# A nanobody against a Hydrogenophilus DUF2249 protein

A phenylalanine on a helix sits in the middle of this site on the DUF2249 domain-containing protein from Hydrogenophilus. Prolines and leucines surround it, with a tryptophan and several charged residues farther out.

Target sequence: MSDPAVAHDKPWAEPPPGFTEVGCVTIDARTWLPPEPFNRTIETLETLHPDQWIRLLLYRHPLPLFDALDEWGWRYSCHDHGDGTVEIHIWKPLP

Starting nanobody: QVQLAESGGGLVQAGGSLRLSCAASGRNYFPINMGWFRQAPGKERDFVAGIEMFFGDKYYADSVKGRFTITRDNYKNTLYLQMDSLKPEDTAVYYCKGDVYDRGTGKPEDVWGQGTLVTVSS

Here is the predicted structure of the unmutated complex.
Amino acid sequence: MSDPAVAHDKPWAEPPPGFTEVGCVTIDARTWLPPEPFNRTIETLETLHPDQWIRLLLYRHPLPLFDALDEWGWRYSCHDHGDGTVEIHIWKPLP
Amino acid sequence: QVQLAESGGGLVQAGGSLRLSCAASGRNYFPINMGWFRQAPGKERDFVAGIEMFFGDKYYADSVKGRFTITRDNYKNTLYLQMDSLKPEDTAVYYCKGDVYDRGTGKPEDVWGQGTLVTVSS
């Protein structure tokens, strides 16, 4: 980050199939405690536009959340980073 | 609308074990926190054990640590409380509680079961 006017390397995983960074809603919850990450994720899912998706940043894998997302039909993927960040994408498939 | 139904209560001698079950029925909700509370005669309802449903961390009242184990079977939507090394002081009505997000109303709500009596004799 020696030149903030230059685009950064993409430290995050590529958007889900059919989506772009323009539709990304980022929730950085790496320092949050439950229930805050749950509440924010649900609030965001409630208002998510069909062309939007969530990039959720954590330091742990939220396995019970994944079970809930599967039950309701939301898609997700998990991307582990070298600094310990767990990057989770959440989206609905486009029609 | 989520409904919770407890079972497994009864009479047991001190040092014994019981397993409580809490079956959740209903669809279209996200569980945020699930747990057990108890109310002894003439006392306030006290927290016993809980699971937060984002990471799955478990929490226990100091009085039950090492003796009680909370678990949840997500497939069966059933919450369990394994109670070992029971003491007369554990005598109470045990209630299952869910803090859930109701997708039909779009709002969080607290749901309680009807309670199940546990009596520990000396």

Numbering is sequential along each chain and follows no antibody scheme. All structures and binding outcomes here are computed, and none has been tested experimentally. Each round mutates the baseline, meaning the best nanobody so far, and is judged against it.

## CDR2 and the proline loops

Suppose E52S and F55N are introduced into CDR2: what happens to binding? It is predicted to weaken sharply. Binder E52 rests on target P34, while binder F55 covers target P34, L58, R60 and P62. The variant has no reliable pose. Small polar side chains probably cover this largely nonpolar surface poorly, though the two effects cannot be separated.

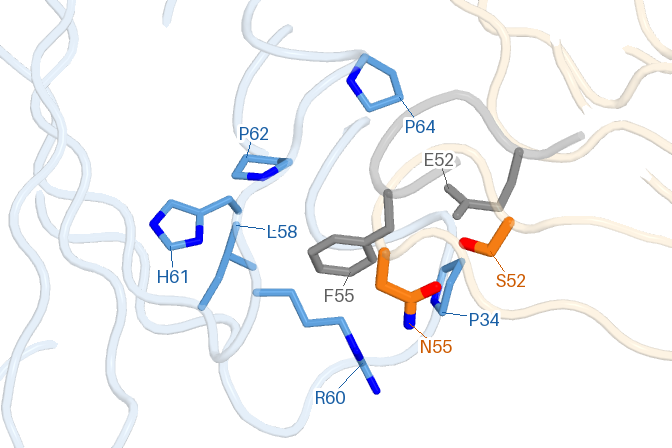
F55N and E52S near target P34, L58, R60 and P62, with old side chains gray, new ones orange and target residues blue. The close-ups each come from a single predicted structure, whose polar contacts are dashed; the text goes by what most predictions agree on, which may be fewer bonds.

## CDR1, CDR3 and the helical face

If I introduce F30L and Y101R, does binding go down? No, predicted binding goes up, and this becomes the baseline. In CDR1, L30 keeps the phenylalanine's contacts with target F38, I42 and W72 but loses A68. In CDR3, R101 still lies against target I42, trading tyrosine's hydrogen bond to E46 for one to N39 and a salt bridge with E43. Binder F54 also reaches target P34. A positive charge plausibly suits this acidic helix.

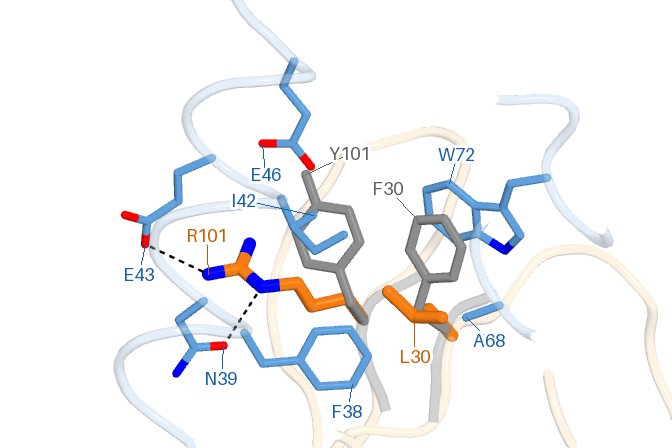
F30L and Y101R beside target F38, N39, I42, E43 and W72.

How would M53L and R101Y change the interaction? They are predicted to weaken it. CDR2 position 53 only grazes target F38, P64 and L65 either way. Y101 lies against target I42 and E46, giving up the bonds to N39 and E43, and binder F54 loses target P34. A new salt bridge from binder R103 to target E46 apparently does not compensate.

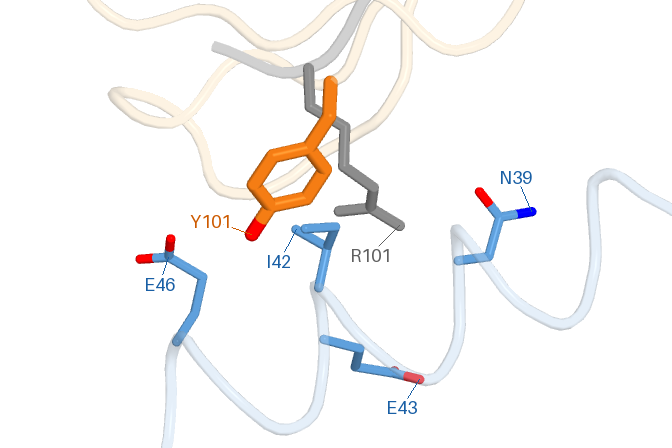
R101Y beside target N39, I42, E43 and E46.

Is a variant with L30I, I32H and G106R worth synthesizing for tighter binding? No, it is expected to bind far worse. I30 keeps the same partners, H32 in CDR1 adds target P35 to F38, and R106 in CDR3 hardly reaches target E46, much like glycine. Binder F54 loses target P34. These modest shifts do not explain so large a drop, although polar histidine may suit F38 poorly.

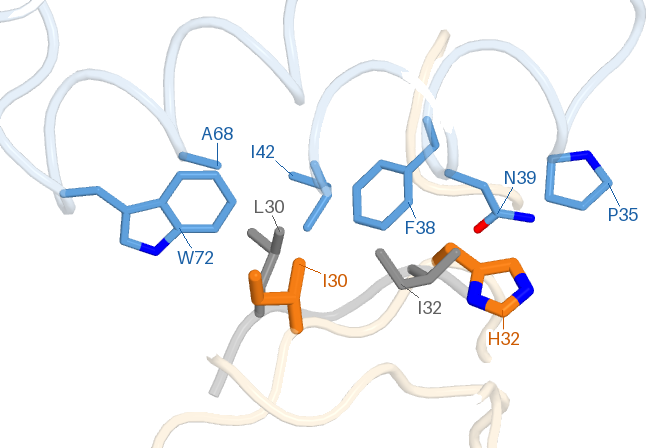
L30I and I32H near target P35, F38, I42 and W72.

## Around target P34 and P35

Should N33D, E52L and F55S go into affinity maturation? No, they greatly undermine predicted binding. Binder N33, in CDR1, only brushes target P35, while E52 and F55 both lean on target P34. No dependable pose emerges. Losing the ring at 55 is a plausible cause, but the other mutations may contribute.

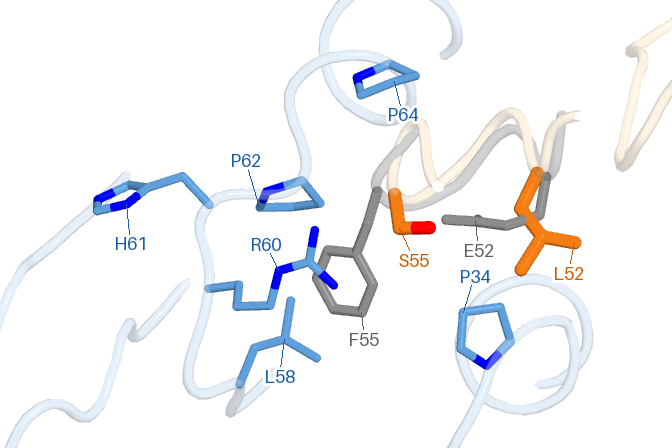
F55S and E52L near target P34, L58, R60 and P62, with the variant laid onto the baseline's pose.

## Between the helices and beside E46

True or false: L30W, M34Q and G106Y together would outperform the baseline. True, according to the prediction, and all three carry forward. W30 keeps target F38 and I42 and trades W72 for L45, A68 and L69, suggesting that the large ring fills nonpolar space between the helices. Y106 settles against target E46, while binder position 34 makes no lasting contact before or after. The gain comes even though framework N74 loses its hydrogen bond to target D67.

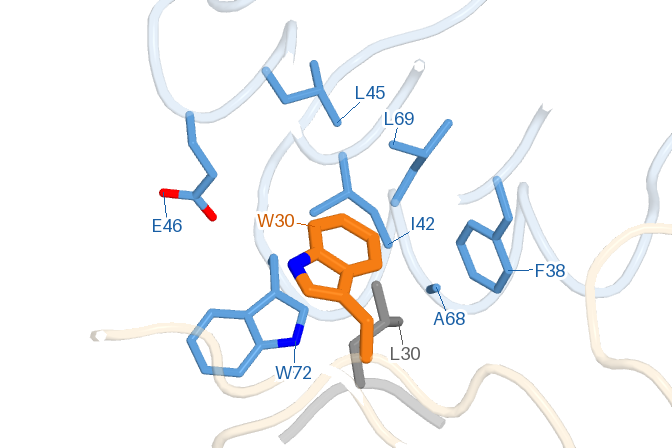
L30W among target F38, I42, L45, A68, L69 and W72.

Suppose M53L and Y106R are introduced: what happens to binding? It is predicted to improve, making this the baseline. R106 keeps the packing against target E46 and adds a hydrogen bond to its backbone. Binder R101 now forms its salt bridge with E46 and lets go of target N39, while binder W30 loses target F38. L53 remains peripheral. The bonds around E46 are the likelier explanation, but L53 and R106 have each appeared in a poorer variant, so context seems to matter.

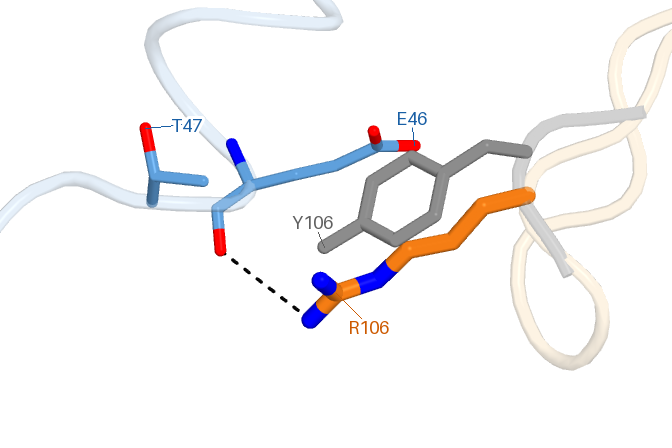
Y106R beside target E46 and T47.

## The hydrophobic center and its neighbors

If I introduce F54L, R101F and R103V, does binding go down? Yes, it drops steeply in the model. Binder F54 nestles among target P34, P37, F38, L58, P62 and L65, and leucine keeps all but L58. F101 touches target I42 and E43 but cannot form a salt bridge, and V103 retains target W72 while adding E46. Binder R106 loses its hold on E46, and N74 leaves target D67. New contacts from binder W30, I32 and F55 apparently cannot offset a less filled center and the lost charges.

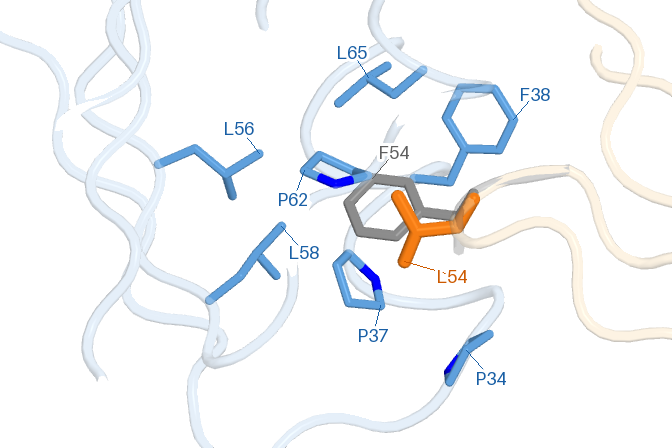
F54L among target P34, P37, F38, L58, P62 and L65.

How would F54V and D57Y change the interaction? They are expected to weaken it greatly, and the model finds no convincing pose. Valine is much shorter than the ring it replaces, and tyrosine cannot reproduce binder D57's salt bridge with target R60. Either loss could matter.

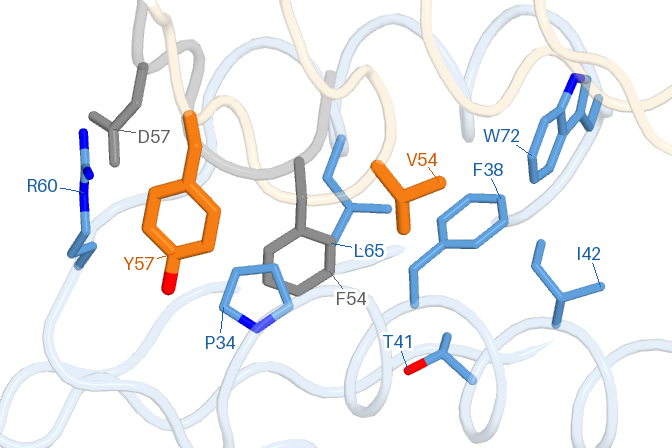
F54V and D57Y with target P34, F38, R60 and L65.

Is a variant with L53R, F54S and D57Y worth synthesizing? No, predicted binding is far worse, with no trustworthy placement on the target. Serine removes the central ring, tyrosine removes the charge that pairs with target R60, and arginine introduces a charge where leucine skirts nonpolar target F38, P64 and L65. All three seem chemically ill matched.

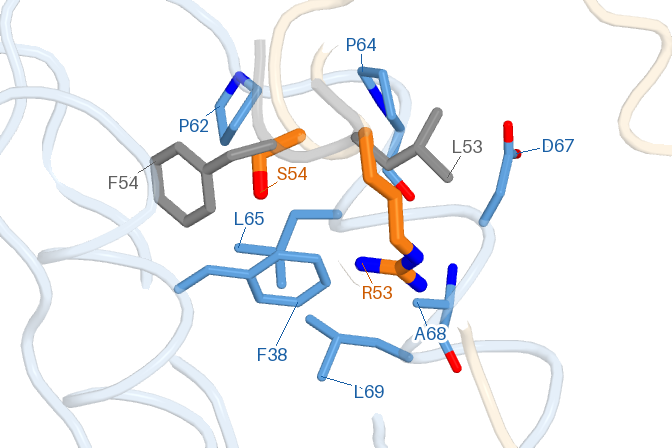
F54S and L53R near target F38, P62, P64 and L65, with the variant laid onto the baseline's pose.

Should I32A and F54N go into affinity maturation? No, they severely undermine computed binding and leave the pose uncertain. Binder I32 and F54 both press against target F38. Shortening one and making the other polar probably strips that ring of much of its nonpolar cover.

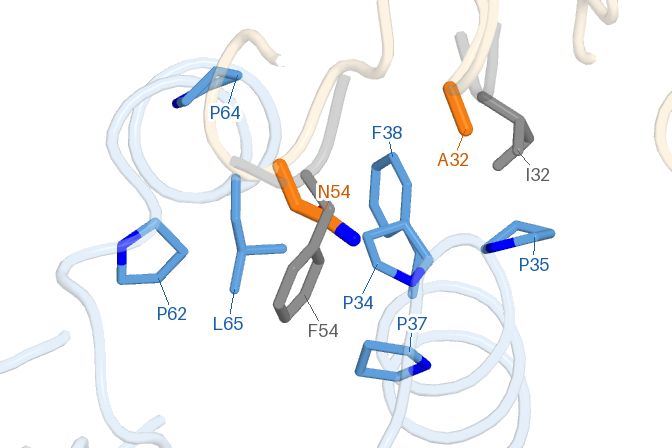
F54N and I32A near target P34, P37, F38 and L65, with the variant laid onto the baseline's pose.

True or false: E52N with F55V would outperform the baseline. False, it is predicted to fall far short, without a settled pose. Both positions normally touch target P34. Valine keeps position 55 hydrophobic but may lack the reach to span target L58, R60 and P62, and the shorter asparagine could add to the loss.

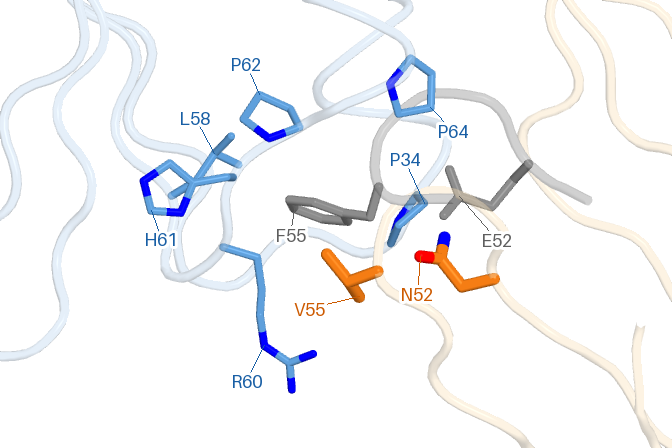
F55V and E52N near target P34, L58, R60 and P62.

## The flanks of the site

Suppose Y29S and I32D are introduced into CDR1: what happens to binding? It is predicted to weaken greatly. Binder Y29 makes a backbone hydrogen bond to target W72, which S29 scarcely touches. D32 still meets target F38, but a carboxylate against a nonpolar ring is probably costly. Binder P31 gains target A68, while binder F54 loses target P34, N74 loses D67, and R101 loses its salt bridge with E46.

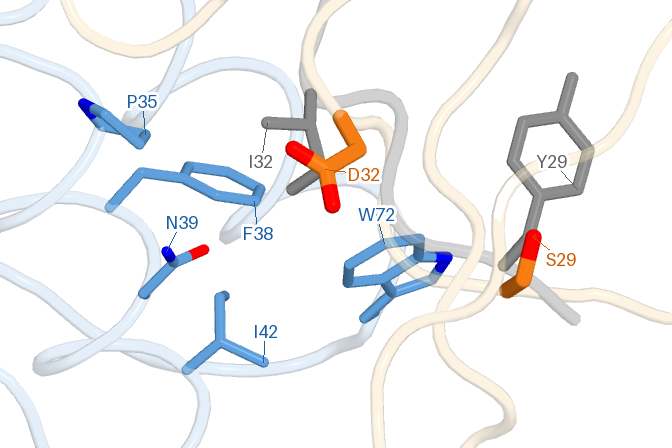
I32D and Y29S near target F38, I42 and W72.

If I introduce N28G, L53I and R106G, does binding go down? Yes, predicted binding falls heavily, and no reliable pose remains. Glycine at 106 removes the side chain that holds target E46. Binder N28, in CDR1, only skims target W72, and L53 is similarly marginal. Earlier baselines dock with G106, so lost contacts alone do not explain this, and altered loop shape may contribute.

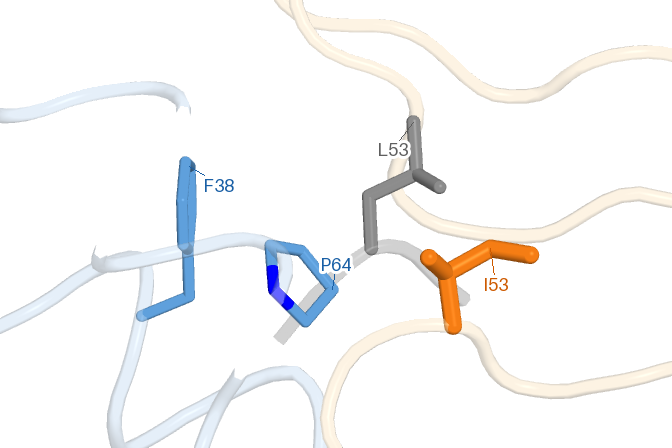
L53I beside target F38 and P64.

## The CDR2 tip and target R60

How would F54P and G56H change the interaction? They would weaken it severely, by the model's estimate, leaving no clear pose. Proline removes the central aromatic ring and restricts the backbone. Histidine adds bulk where binder G56 passes lightly by target P64. Together they may distort the CDR2 turn.

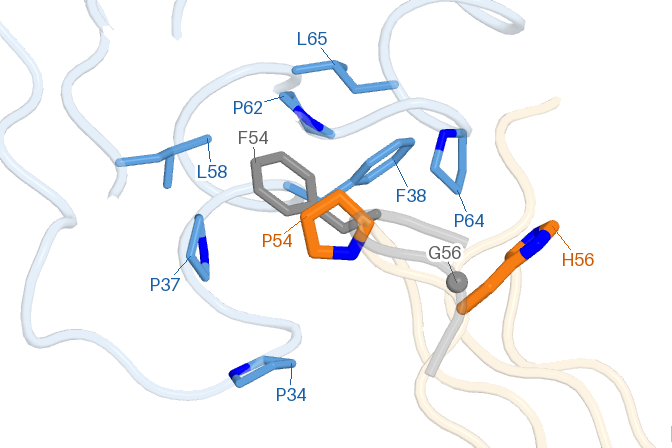
F54P and G56H near target P34, F38, P62, P64 and L65.

Is a variant with F55W and R101K worth synthesizing? No, it is predicted to bind much more weakly, with no credible pose, although both mutations look conservative. Tryptophan may be too large for the spot between target P34 and P62. Lysine keeps the charge but may not reproduce arginine's fit against target I42 and E46. The cause is unresolved.

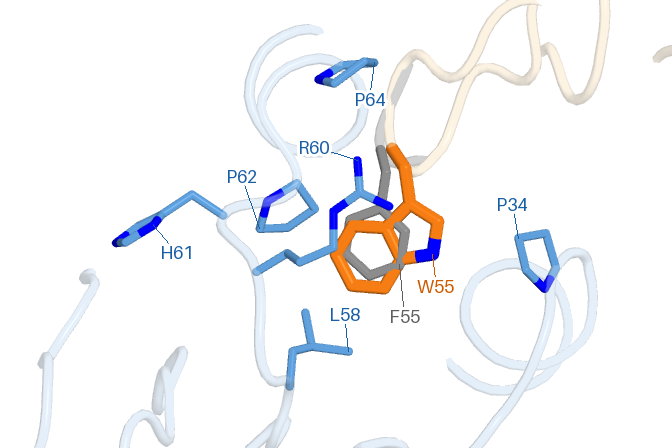
F55W near target P34, L58, R60 and P62.

Should F54G, F55L and G56L go into affinity maturation? No, computed binding is far poorer and the pose is undetermined. Both rings that cover target P34, L58 and P62 disappear, and the flexible glycine beside target P64 becomes bulky. The leucines are hydrophobic, but probably cannot rebuild the same shape.

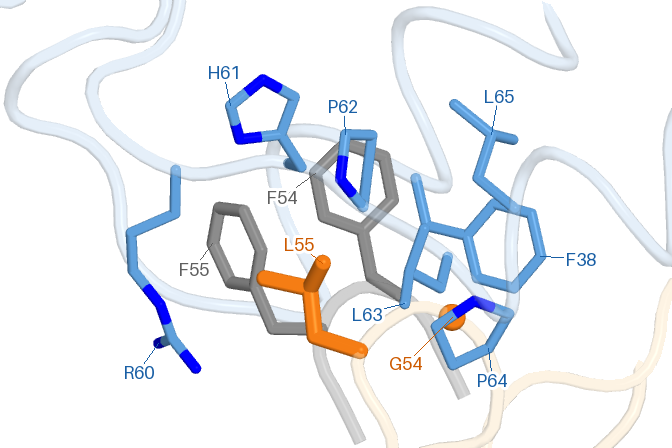
F54G and F55L near target F38, R60, P62 and L65, with the variant laid onto the baseline's pose.

True or false: F55Q with D57E would outperform the baseline. False, it is expected to do far worse, and it yields no dependable pose. In the baseline, binder F55 lies against target R60 while D57 pairs with its charge. Glutamine removes the ring, and glutamate, though still acidic, may be too long for the same salt bridge.

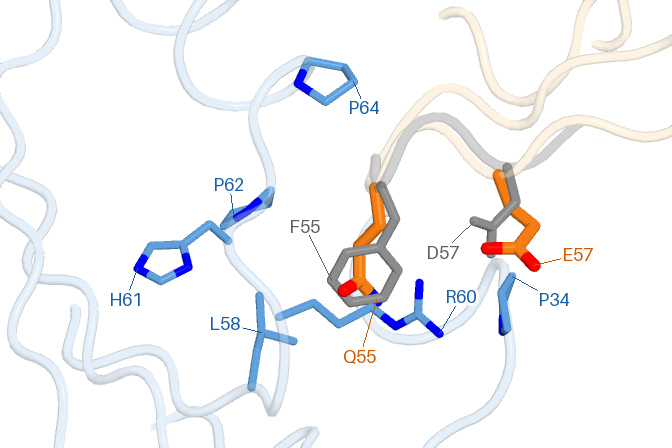
F55Q and D57E near target P34, L58, R60 and P62.

## What this target wants

The best design overall comes from round 7 and carries F30W, M34Q, M53L, Y101R and G106R. Its predicted binding is far better than the starting nanobody's, and its interface is modelled with confidence.

Best nanobody: QVQLAESGGGLVQAGGSLRLSCAASGRNYWPINQGWFRQAPGKERDFVAGIELFFGDKYYADSVKGRFTITRDNYKNTLYLQMDSLKPEDTAVYYCKGDVRDRGTRKPEDVWGQGTLVTVSS

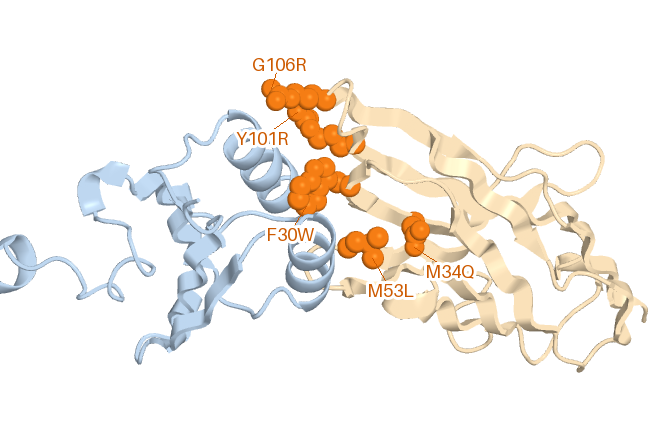
The whole final complex, with the target pale blue, the binder pale orange and side chains that differ from the start as orange spheres.

The predictions favor phenylalanines at binder positions 54 and 55, covering the target's patch around P34, L58 and P62, with E52 alongside and D57 paired to target R60. On the helical face, they favor a large aromatic at binder position 30, against target I42, L45, A68, L69 and W72, and hydrophobic I32 against target F38. At the acidic edge, they favor arginines at binder positions 101 and 106, both engaging target E46. Binder Y29 and R103 flank target W72.

The predictions argue against replacing either CDR2 phenylalanine, placing small or polar residues at binder position 32, crowding G56, or removing the charges facing target R60 and E46. Because every round combines mutations, these preferences are inferred from patterns, and no single mutation's contribution is established.